# Tuning a nanobody against a DUF433 protein

Target sequence: MSQATTTVPLSTDEAGVLRVAGTRVSLDSVIYAFLEGATPEEIAQAFPTLDLAAIYSVLGYYLQNRAEVEQYLEQRKVEREELRKEIESRFNPQGLRERLLARKNI

Starting nanobody: QVQLQESGGGLVQAGGSLRLSCAASGNTSSIEIMGWYRQAPGKEREFVAGIKDGRTAYADSVKGRFTISRDNAKNTVYLQMNSLKPEDTAVYYCAAVLERSPFSYWGQGTQVTVSS

Backbone model:
């Protein structure tokens, strides 16, 4: 046997989001649950579509690649916050009106 | 011009699920962003969820319980609401913004009532 290799059960969707393969559960959800103190078994109960072996594999990958995974998660958080702000600003004519009224009071 | 029609509202027990649909018609190829807002009696209209180019964003109060999705072939956006709570009771509005437009388009709303 020359070398054992393992494949982490993660796939990238069309928007660049890493998900547990065969499911719609994001890497983000699994890692954040783990960081909040959930055991792999508790994560499996919370996300019934996830196989327990997949959860352990993903957490092992995270622990071996903390800097890269945490950078990915931080970028994802920034993108989600920017997206939320963009969406809310496009749908919030009250905010535009308030800014215009503030200019009149100056 | 875009017209939005919500459906799927109703009465549901706490802990239950409901799926809202919003069908878009008119200039649907120019729709950049779609989303859901809600307004409870005596409260301001608040953001629930939005979707742009397959990317989604959620209000903190619904994150993990609600899922927005869009079917481009049907020009329809959905809001799957799970683990519903009495505080989710509101009129739910579908909203859209077109490319190169500062204006938003809104549906007439659909009532969601969650009984304890």
């Amino acid at each position: 046997m020359s070398q054992a290799t393992t494949t982490v059960p993660l796939s990238t969707d069309e928007a660049g989001v890493l998900r547990v393969a065969g499911t719609r559960v994001s890497l983000d959800s699994v890692i954040y649950a783990f960081l909040e103190g959930a055991t792999p078994e508790e994560i499996a109960q919370a996300f019934p579509t996830l196989d327990l072996a997949a959860i352990y594999s993903v957490l092992g990958y995270y622990l071996q690649n903390r800097a890269e995974v945490e950078q990915y998660l931080e970028q994802r958080k920034v993108e989600r916050e920017e997206l939320r702000k963009e969406i809310e600003s496009r749908f919030n004519p009250q905010g535009l009106r308030e800014r215009l009224l503030a200019r009149k009071n100056i | 011009q875009v017209q939005l029609q919500e459906s799927g509202g109703g009465l549901v027990q706490a802990g239950g699920s409901l799926r809202l649909s919003c069908a878009a018609s008119g200039n649907t190829s120019s729709i950049e962003i779609m989303g859901w807002y809600r307004q409870a009696p005596g409260k301001e209209r608040e953001f629930v969820a939005g979707i742009k180019d397959g990317r989604t964003a959620y209000a903190d109060s619904v994150k993990g319980r609600f899922t927005i999705s869009r079917d481009n072939a049907k020009n329809t956006v959905y809001l799957q609401m799970n683990s519903l709570k009495p505080e989710d009771t509101a009129v739910y509005y579908c909203a859209a913004v077109l490319e190169r437009s500062p204006f938003s388009y809104w549906g007439q709303g659909t009532q969601v009532t969650v009984s304890s």

The target is a DUF433 domain-containing protein from unclassified Acidobacteriota, possibly just one domain of it. The starting nanobody sits against a helix where hydrophobic Leu83, Ile87 and Phe91 alternate with charged Arg80, Arg84, Glu86, Glu88 and Arg90. All three CDR loops and part of the framework take part.

Every structure and outcome here is computed, and nothing has been measured. Numbering is sequential along each chain, with no antibody scheme. Changes are always in the nanobody, and each trial is built on and compared with the best design so far.

## The helix face, from Arg80 to Phe91

Trial 1, Gly50Tyr + Tyr58Asp, is predicted to boost binding. In CDR2, Gly50 only grazes the target's Ile87, whereas Tyr50 lies against Arg84, Ile87, Glu88 and Phe91. Tyr58 only brushes the target's Arg84, while Asp58 forms a salt bridge with Arg80. The pose shifts, and the nanobody's Arg55 gains a salt bridge to the target's Glu86. Filling space and pairing charges may both contribute, and both changes are carried forward.

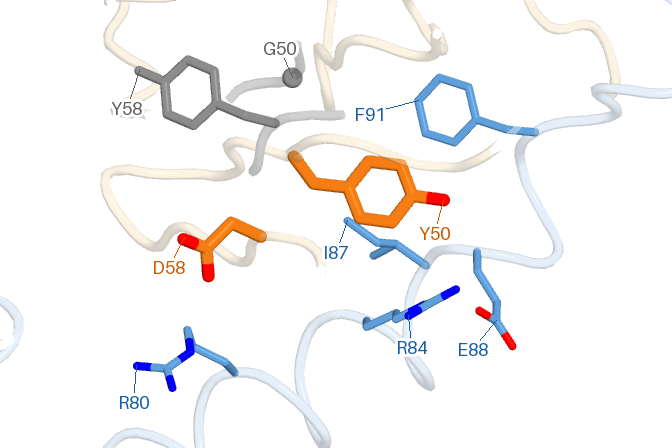
Gly50Tyr + Tyr58Asp near the target's Arg80, Arg84 and Ile87, with old side chains gray, new ones orange and target residues blue. The close-ups each come from a single predicted structure, whose polar contacts are dashed; the text counts only contacts that most of the models share.

Trial 2, Glu32Trp + Asp58Asn, is expected to hurt badly. Glu32, in CDR1, pairs with the target's Arg90, as Asp58 does with Arg80. Both replacements are neutral, and the variant has no reliable placement, perhaps because those charges help orient it.

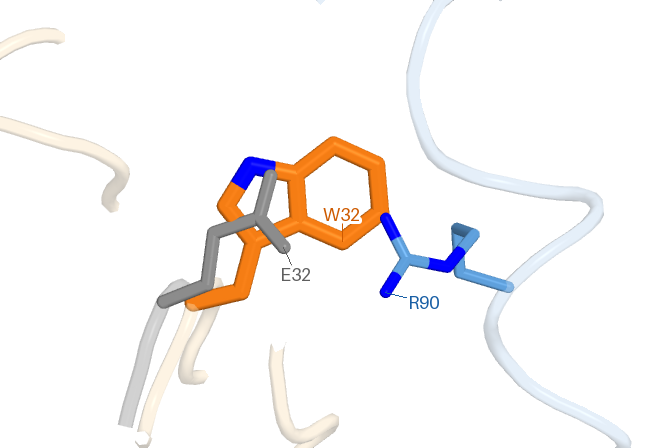
Glu32Trp, laid onto the earlier pose, by the target's Arg90.

With Gly35Thr + Val97Ile in trial 3, the modelled interaction gets much weaker. Gly35 in CDR1 skims the target's Phe91, and Val97 in CDR3 rests against Arg90 and Phe91. No dependable pose emerges. Both changes add bulk, which may crowd this spot.

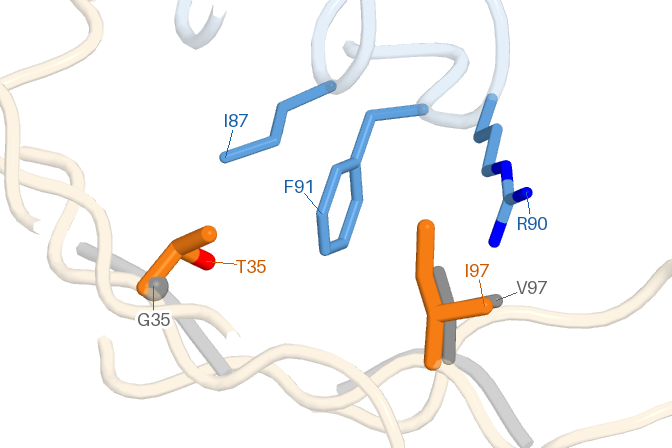
Gly35Thr + Val97Ile near the target's Ile87, Arg90 and Phe91.

Trial 4, Tyr50Trp + Arg55Asn, is computed to be strongly unfavorable. Tryptophan may be too broad for Tyr50's place on the helix. Asparagine lacks the reach and charge with which Arg55, in CDR2, covers the target's Leu83 and pairs with Glu86. The variant's position is uncertain, and either change could be responsible.

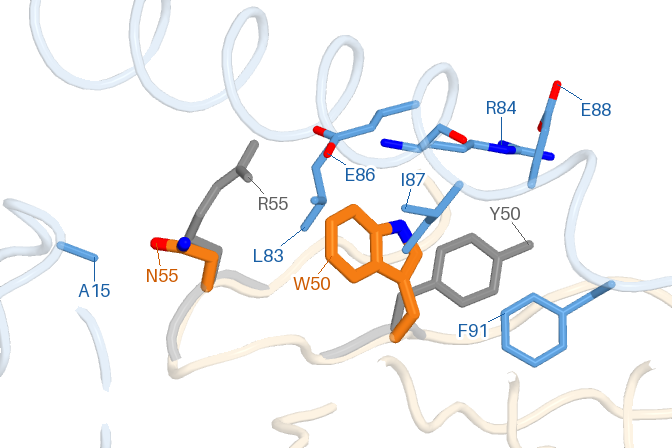
Tyr50Trp + Arg55Asn, laid onto the earlier pose, near the target's Leu83, Glu86 and Ile87.

Glu32Arg + Arg55Ser, trial 5, is predicted to diminish binding sharply. The original residues form salt bridges with the target's Arg90 and Glu86, respectively. Arg32 would bring like charges together, and Ser55 is short and neutral, which may explain why no clear pose remains.

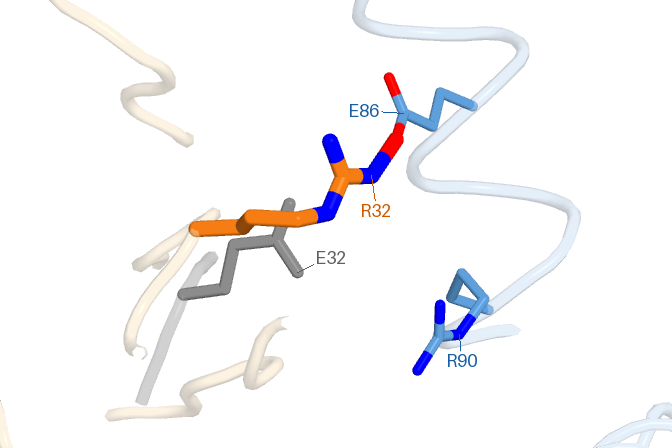
Glu32Arg near the target's Glu86 and Arg90.

In trial 6, Ala57Leu + Ser104Gly is expected to hurt considerably. Ala57 in CDR2 nestles against the target's Arg80 and Leu83, and Ser104 in CDR3 touches Phe91. Leucine needs more room and glycine can loosen a loop, but without a trustworthy pose the cause stays open.

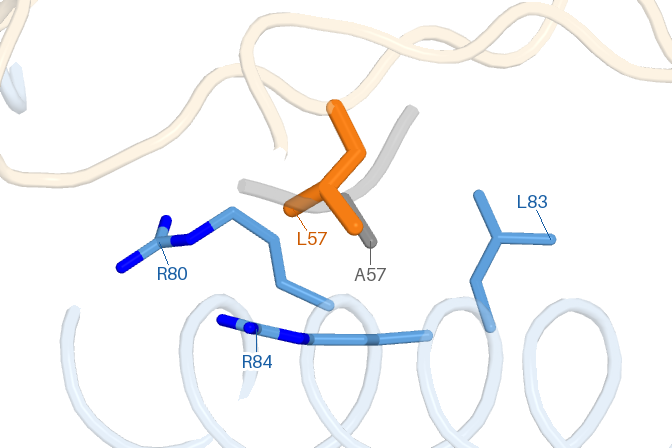
Ala57Leu beside the target's Arg80, Leu83 and Arg84.

The modelled interaction also weakens greatly in trial 7, Tyr50Asn + Ser104Ala, which finds no settled position. Small, polar asparagine is probably a poor substitute for a ring lying over the target's Ile87 and Phe91. The loss of Ser104's hydroxyl near Phe91 cannot be judged separately.

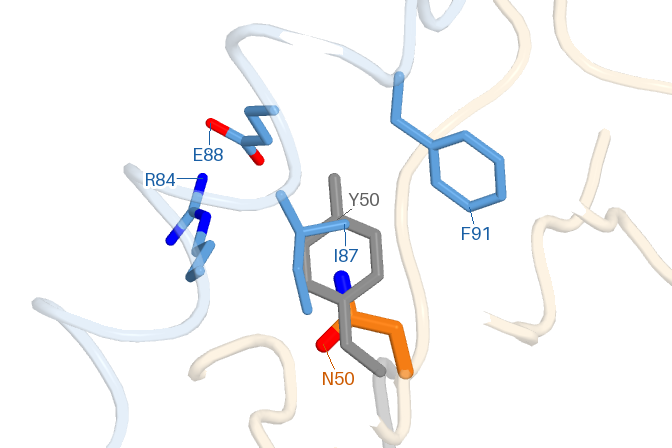
Tyr50Asn near the target's Arg84, Ile87, Glu88 and Phe91.

Trial 8, Glu32Asn + Leu98Pro, is computed to be highly unfavorable. Both original residues hold the target's Arg90, Glu32 by charge and Leu98, in CDR3, by a backbone hydrogen bond. Asparagine removes the charge and proline constrains the backbone, so both links may suffer. The resulting pose is unreliable.

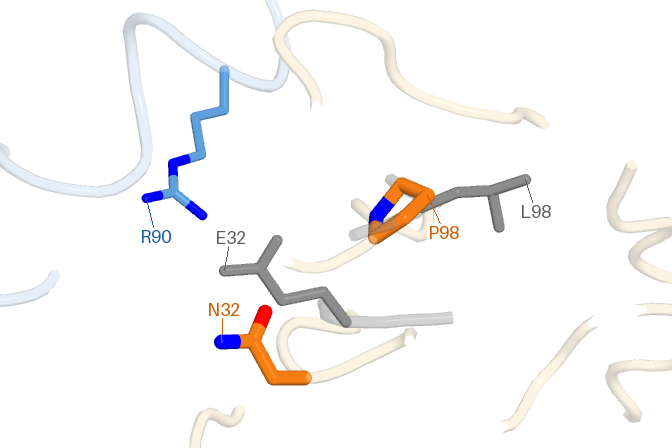
Glu32Asn + Leu98Pro by the target's Arg90.

For trial 9, Ile33Leu + Arg55Phe, the prediction is greatly diminished binding. Ile33 in CDR1 touches the target's Ile87 and Phe91, and leucine branches differently. Phe55 could cover the target's Leu83 but cannot form a salt bridge with Glu86. That may be the costlier change, though no firm pose is available to check.

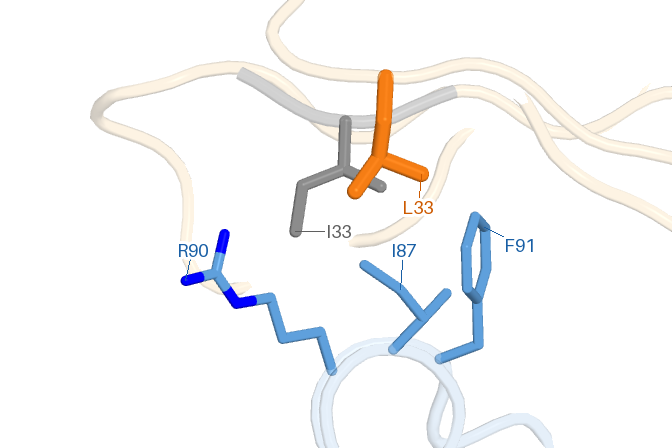
Ile33Leu near the target's Ile87, Arg90 and Phe91.

Trial 10, Arg55Trp + Glu99Asp, is expected to hurt severely, and the variant cannot be placed with confidence. Glu99 in CDR3 has no lasting target contact, so suspicion falls on trading Arg55's salt bridge with the target's Glu86 for uncharged bulk.

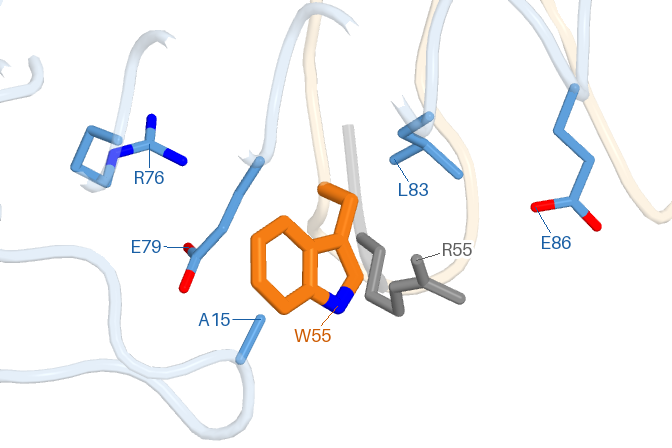
Arg55Trp near the target's Glu79, Leu83 and Glu86.

Tyr50Lys + Phe103Tyr makes the modelled interaction far weaker in trial 11, leaving the pose unresolved. Phe103 in CDR3 makes no consistent target contact. The likelier cause is lysine, which replaces Tyr50's flat ring with a flexible positive chain near the target's Arg84 and hydrophobic Ile87.

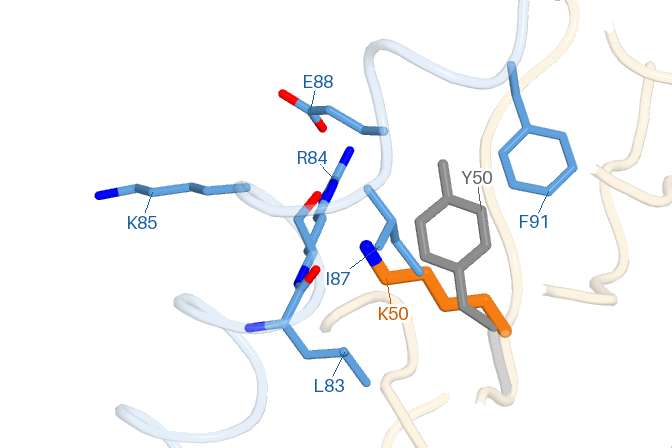
Tyr50Lys, laid onto the earlier pose, near the target's Arg84, Ile87 and Glu88.

## CDR3 beside Arg90

Trial 12, Leu98Tyr + Ser101Trp, is predicted to leave binding about the same. Leu98's backbone hydrogen bond to the target's Arg90 gives way to a glancing touch from Tyr98. Ser101 only brushes Arg90, and Trp101 makes no stable contact. Elsewhere, the nanobody's Tyr50 gains a hydrogen bond to the target's Glu88, while its Ile33, Tyr37 and Ala95 lose contact with Phe91. Gains and losses may cancel, and neither change is kept.

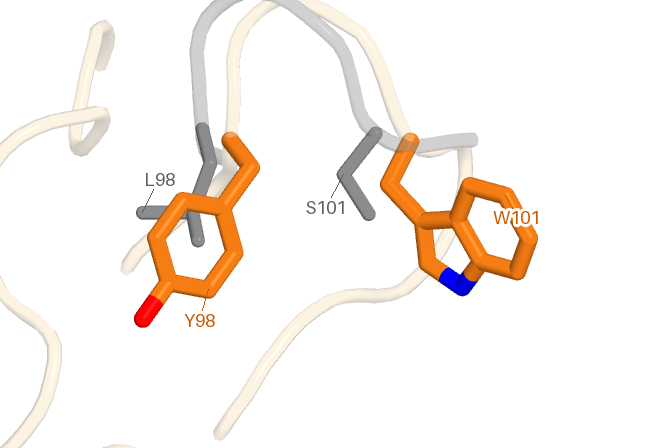
Leu98Tyr + Ser101Trp, with no target residue close enough to draw.

## CDR2, CDR3 and the edges of the site

Trial 13, Tyr50Arg + Asp58Gln, is computed to be very unfavorable. Arg50 would put a positive charge where tyrosine lies against the target's Arg84, and Gln58 cannot keep aspartate's salt bridge with Arg80. Both changes make CDR2 more positive opposite these arginines, a plausible reason that no convincing pose appears.

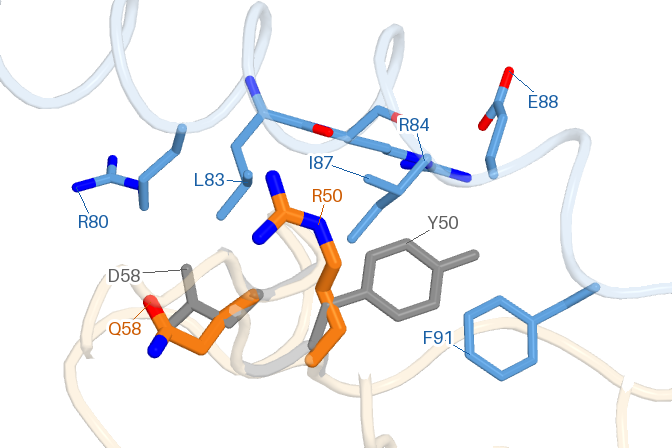
Tyr50Arg + Asp58Gln, laid onto the earlier pose, near the target's Arg80, Arg84 and Ile87.

In trial 14, Thr56Glu + Phe103Tyr is expected to help. Thr56 in CDR2 only skims the target's Arg80 and Leu83, but the longer, negative Glu56 forms a salt bridge with Arg19, on a strand. Position 103 makes no steady contact with either ring, so the new charge pair is the likelier, though unproven, explanation. The nanobody's Tyr50 also gains a hydrogen bond to the target's Glu88, while some contact with Arg90 and Phe91 is lost. Both changes join the best design so far, and tolerance of Tyr103 here points further to Lys50 as the problem in trial 11.

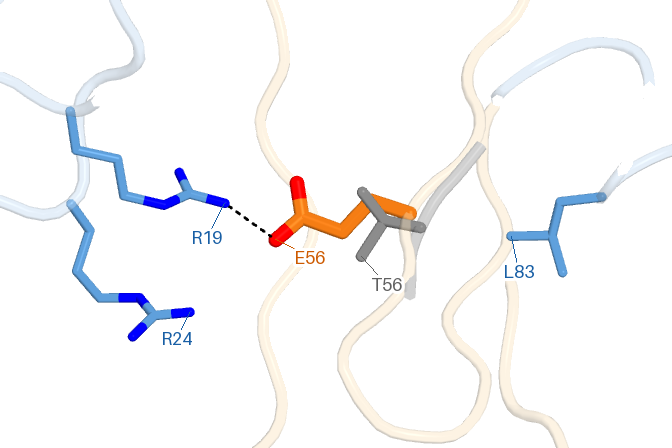
Thr56Glu near the target's Arg19, Arg24 and Leu83.

Tyr50Ile + Asp58Thr, trial 15, is predicted to diminish binding steeply, with no credible pose. Isoleucine is hydrophobic but lacks tyrosine's ring and the hydroxyl that can bond to the target's Glu88. Threonine gives up the charge facing Arg80. Either loss could matter.

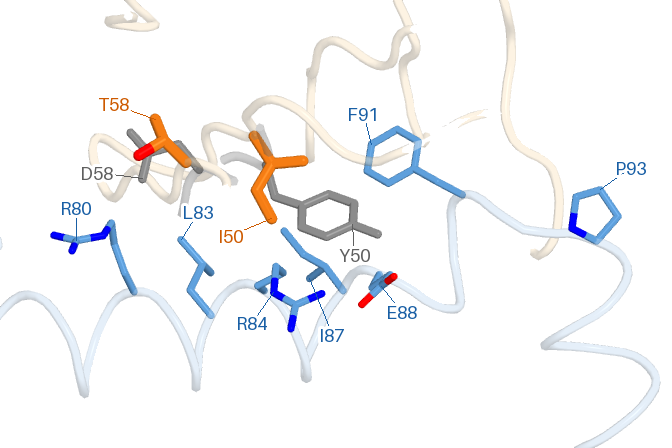
Tyr50Ile + Asp58Thr near the target's Arg80, Ile87 and Glu88.

In trial 16, Arg55Lys + Leu98Thr, the modelled interaction gets much weaker and the placement becomes uncertain. Lysine keeps the charge facing the target's Glu86 but lacks arginine's flat, hydrogen-bonding tip, so charge alone may not suffice. Alternatively, branched Thr98 may disturb the backbone that bonds to the target's Arg90.

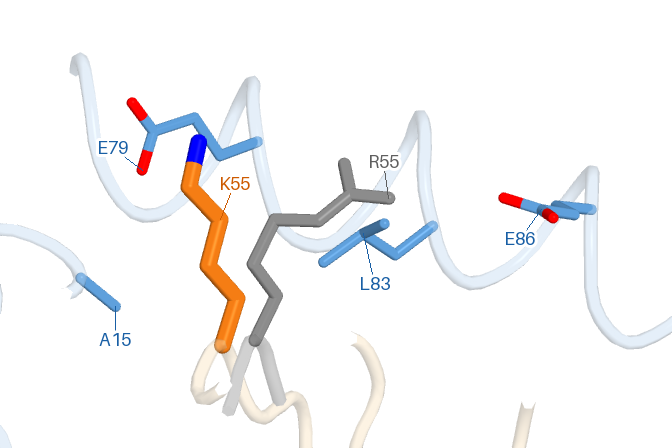
Arg55Lys near the target's Glu79, Leu83 and Glu86.

Trial 17, Ala57Leu + Tyr103Asp, is computed to be strongly unfavorable. Leu57 keeps alanine's contacts with the target's Arg80 and Leu83 and adds Arg84, while position 103 still has no stable contact. The nanobody's Ile33 and Ala95 regain the target's Phe91, but Tyr50 loses its contact with Arg84 and its hydrogen bond to Glu88. Leucine, also present in trial 6, may nudge CDR2 out of place, although Asp103 could instead be unsettling CDR3.

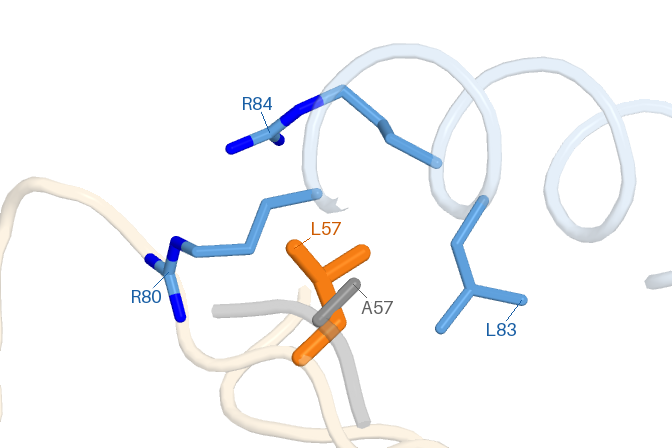
Ala57Leu against the target's Arg80, Leu83 and Arg84.

Trial 18, Gly54Ser + Ser104Arg, is predicted to boost binding. In CDR2, Gly54 only grazes the target's Ala15, whereas Ser54 rests against Glu14 in the same loop. Arg104 touches the target's Phe91 as serine does, and the nanobody's Tyr37 loses contact with Pro93. Serine may add useful surface and arginine can suit an aromatic neighbor, but these modest differences do not clearly explain the gain. Both changes are kept.

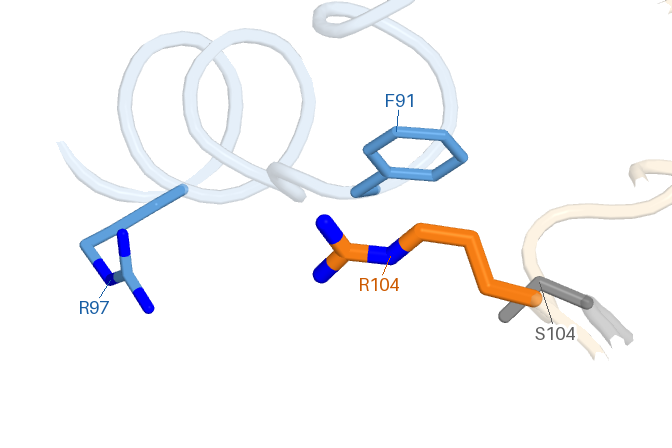
Ser104Arg near the target's Phe91 and Arg97.

## The whole interface

The best design overall carries Gly50Tyr + Gly54Ser + Thr56Glu + Tyr58Asp + Phe103Tyr + Ser104Arg. It is predicted to bind far better than the start, with moderate confidence in the modelled interface.

Final nanobody: QVQLQESGGGLVQAGGSLRLSCAASGNTSSIEIMGWYRQAPGKEREFVAYIKDSREADADSVKGRFTISRDNAKNTVYLQMNSLKPEDTAVYYCAAVLERSPYRYWGQGTQVTVSS

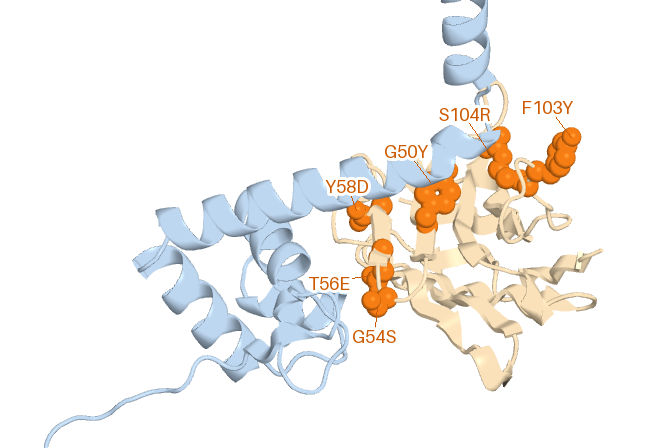
The final complex, with the target pale blue, the nanobody pale orange and side chains that differ from the start as orange spheres.

Because changes come in pairs, preferences at single positions are inferences. The predictions favor an interface centered on CDR2, with Tyr50 lying across the target's Arg84, Ile87 and Glu88 and hydrogen-bonding to the last. Around it they favor matched charges: the nanobody's Glu32 with the target's Arg90, Asp58 with Arg80, Glu56 with Arg19 and Arg24, and both Lys52 and Arg55 with Glu86.

At the edges, they favor the nanobody's small Ser54 by the target's Glu14, and Val97 and Arg104 against Phe91. The framework adds support, including a salt bridge from its Lys85 to the target's Glu36.

The predictions argue against removing the negative charge at nanobody positions 32 or 58, replacing Tyr50 or Arg55 even with similar residues, and adding bulk at Ala57 or around Gly35 and Val97. Large aromatics at 98 and 101 bring no predicted gain.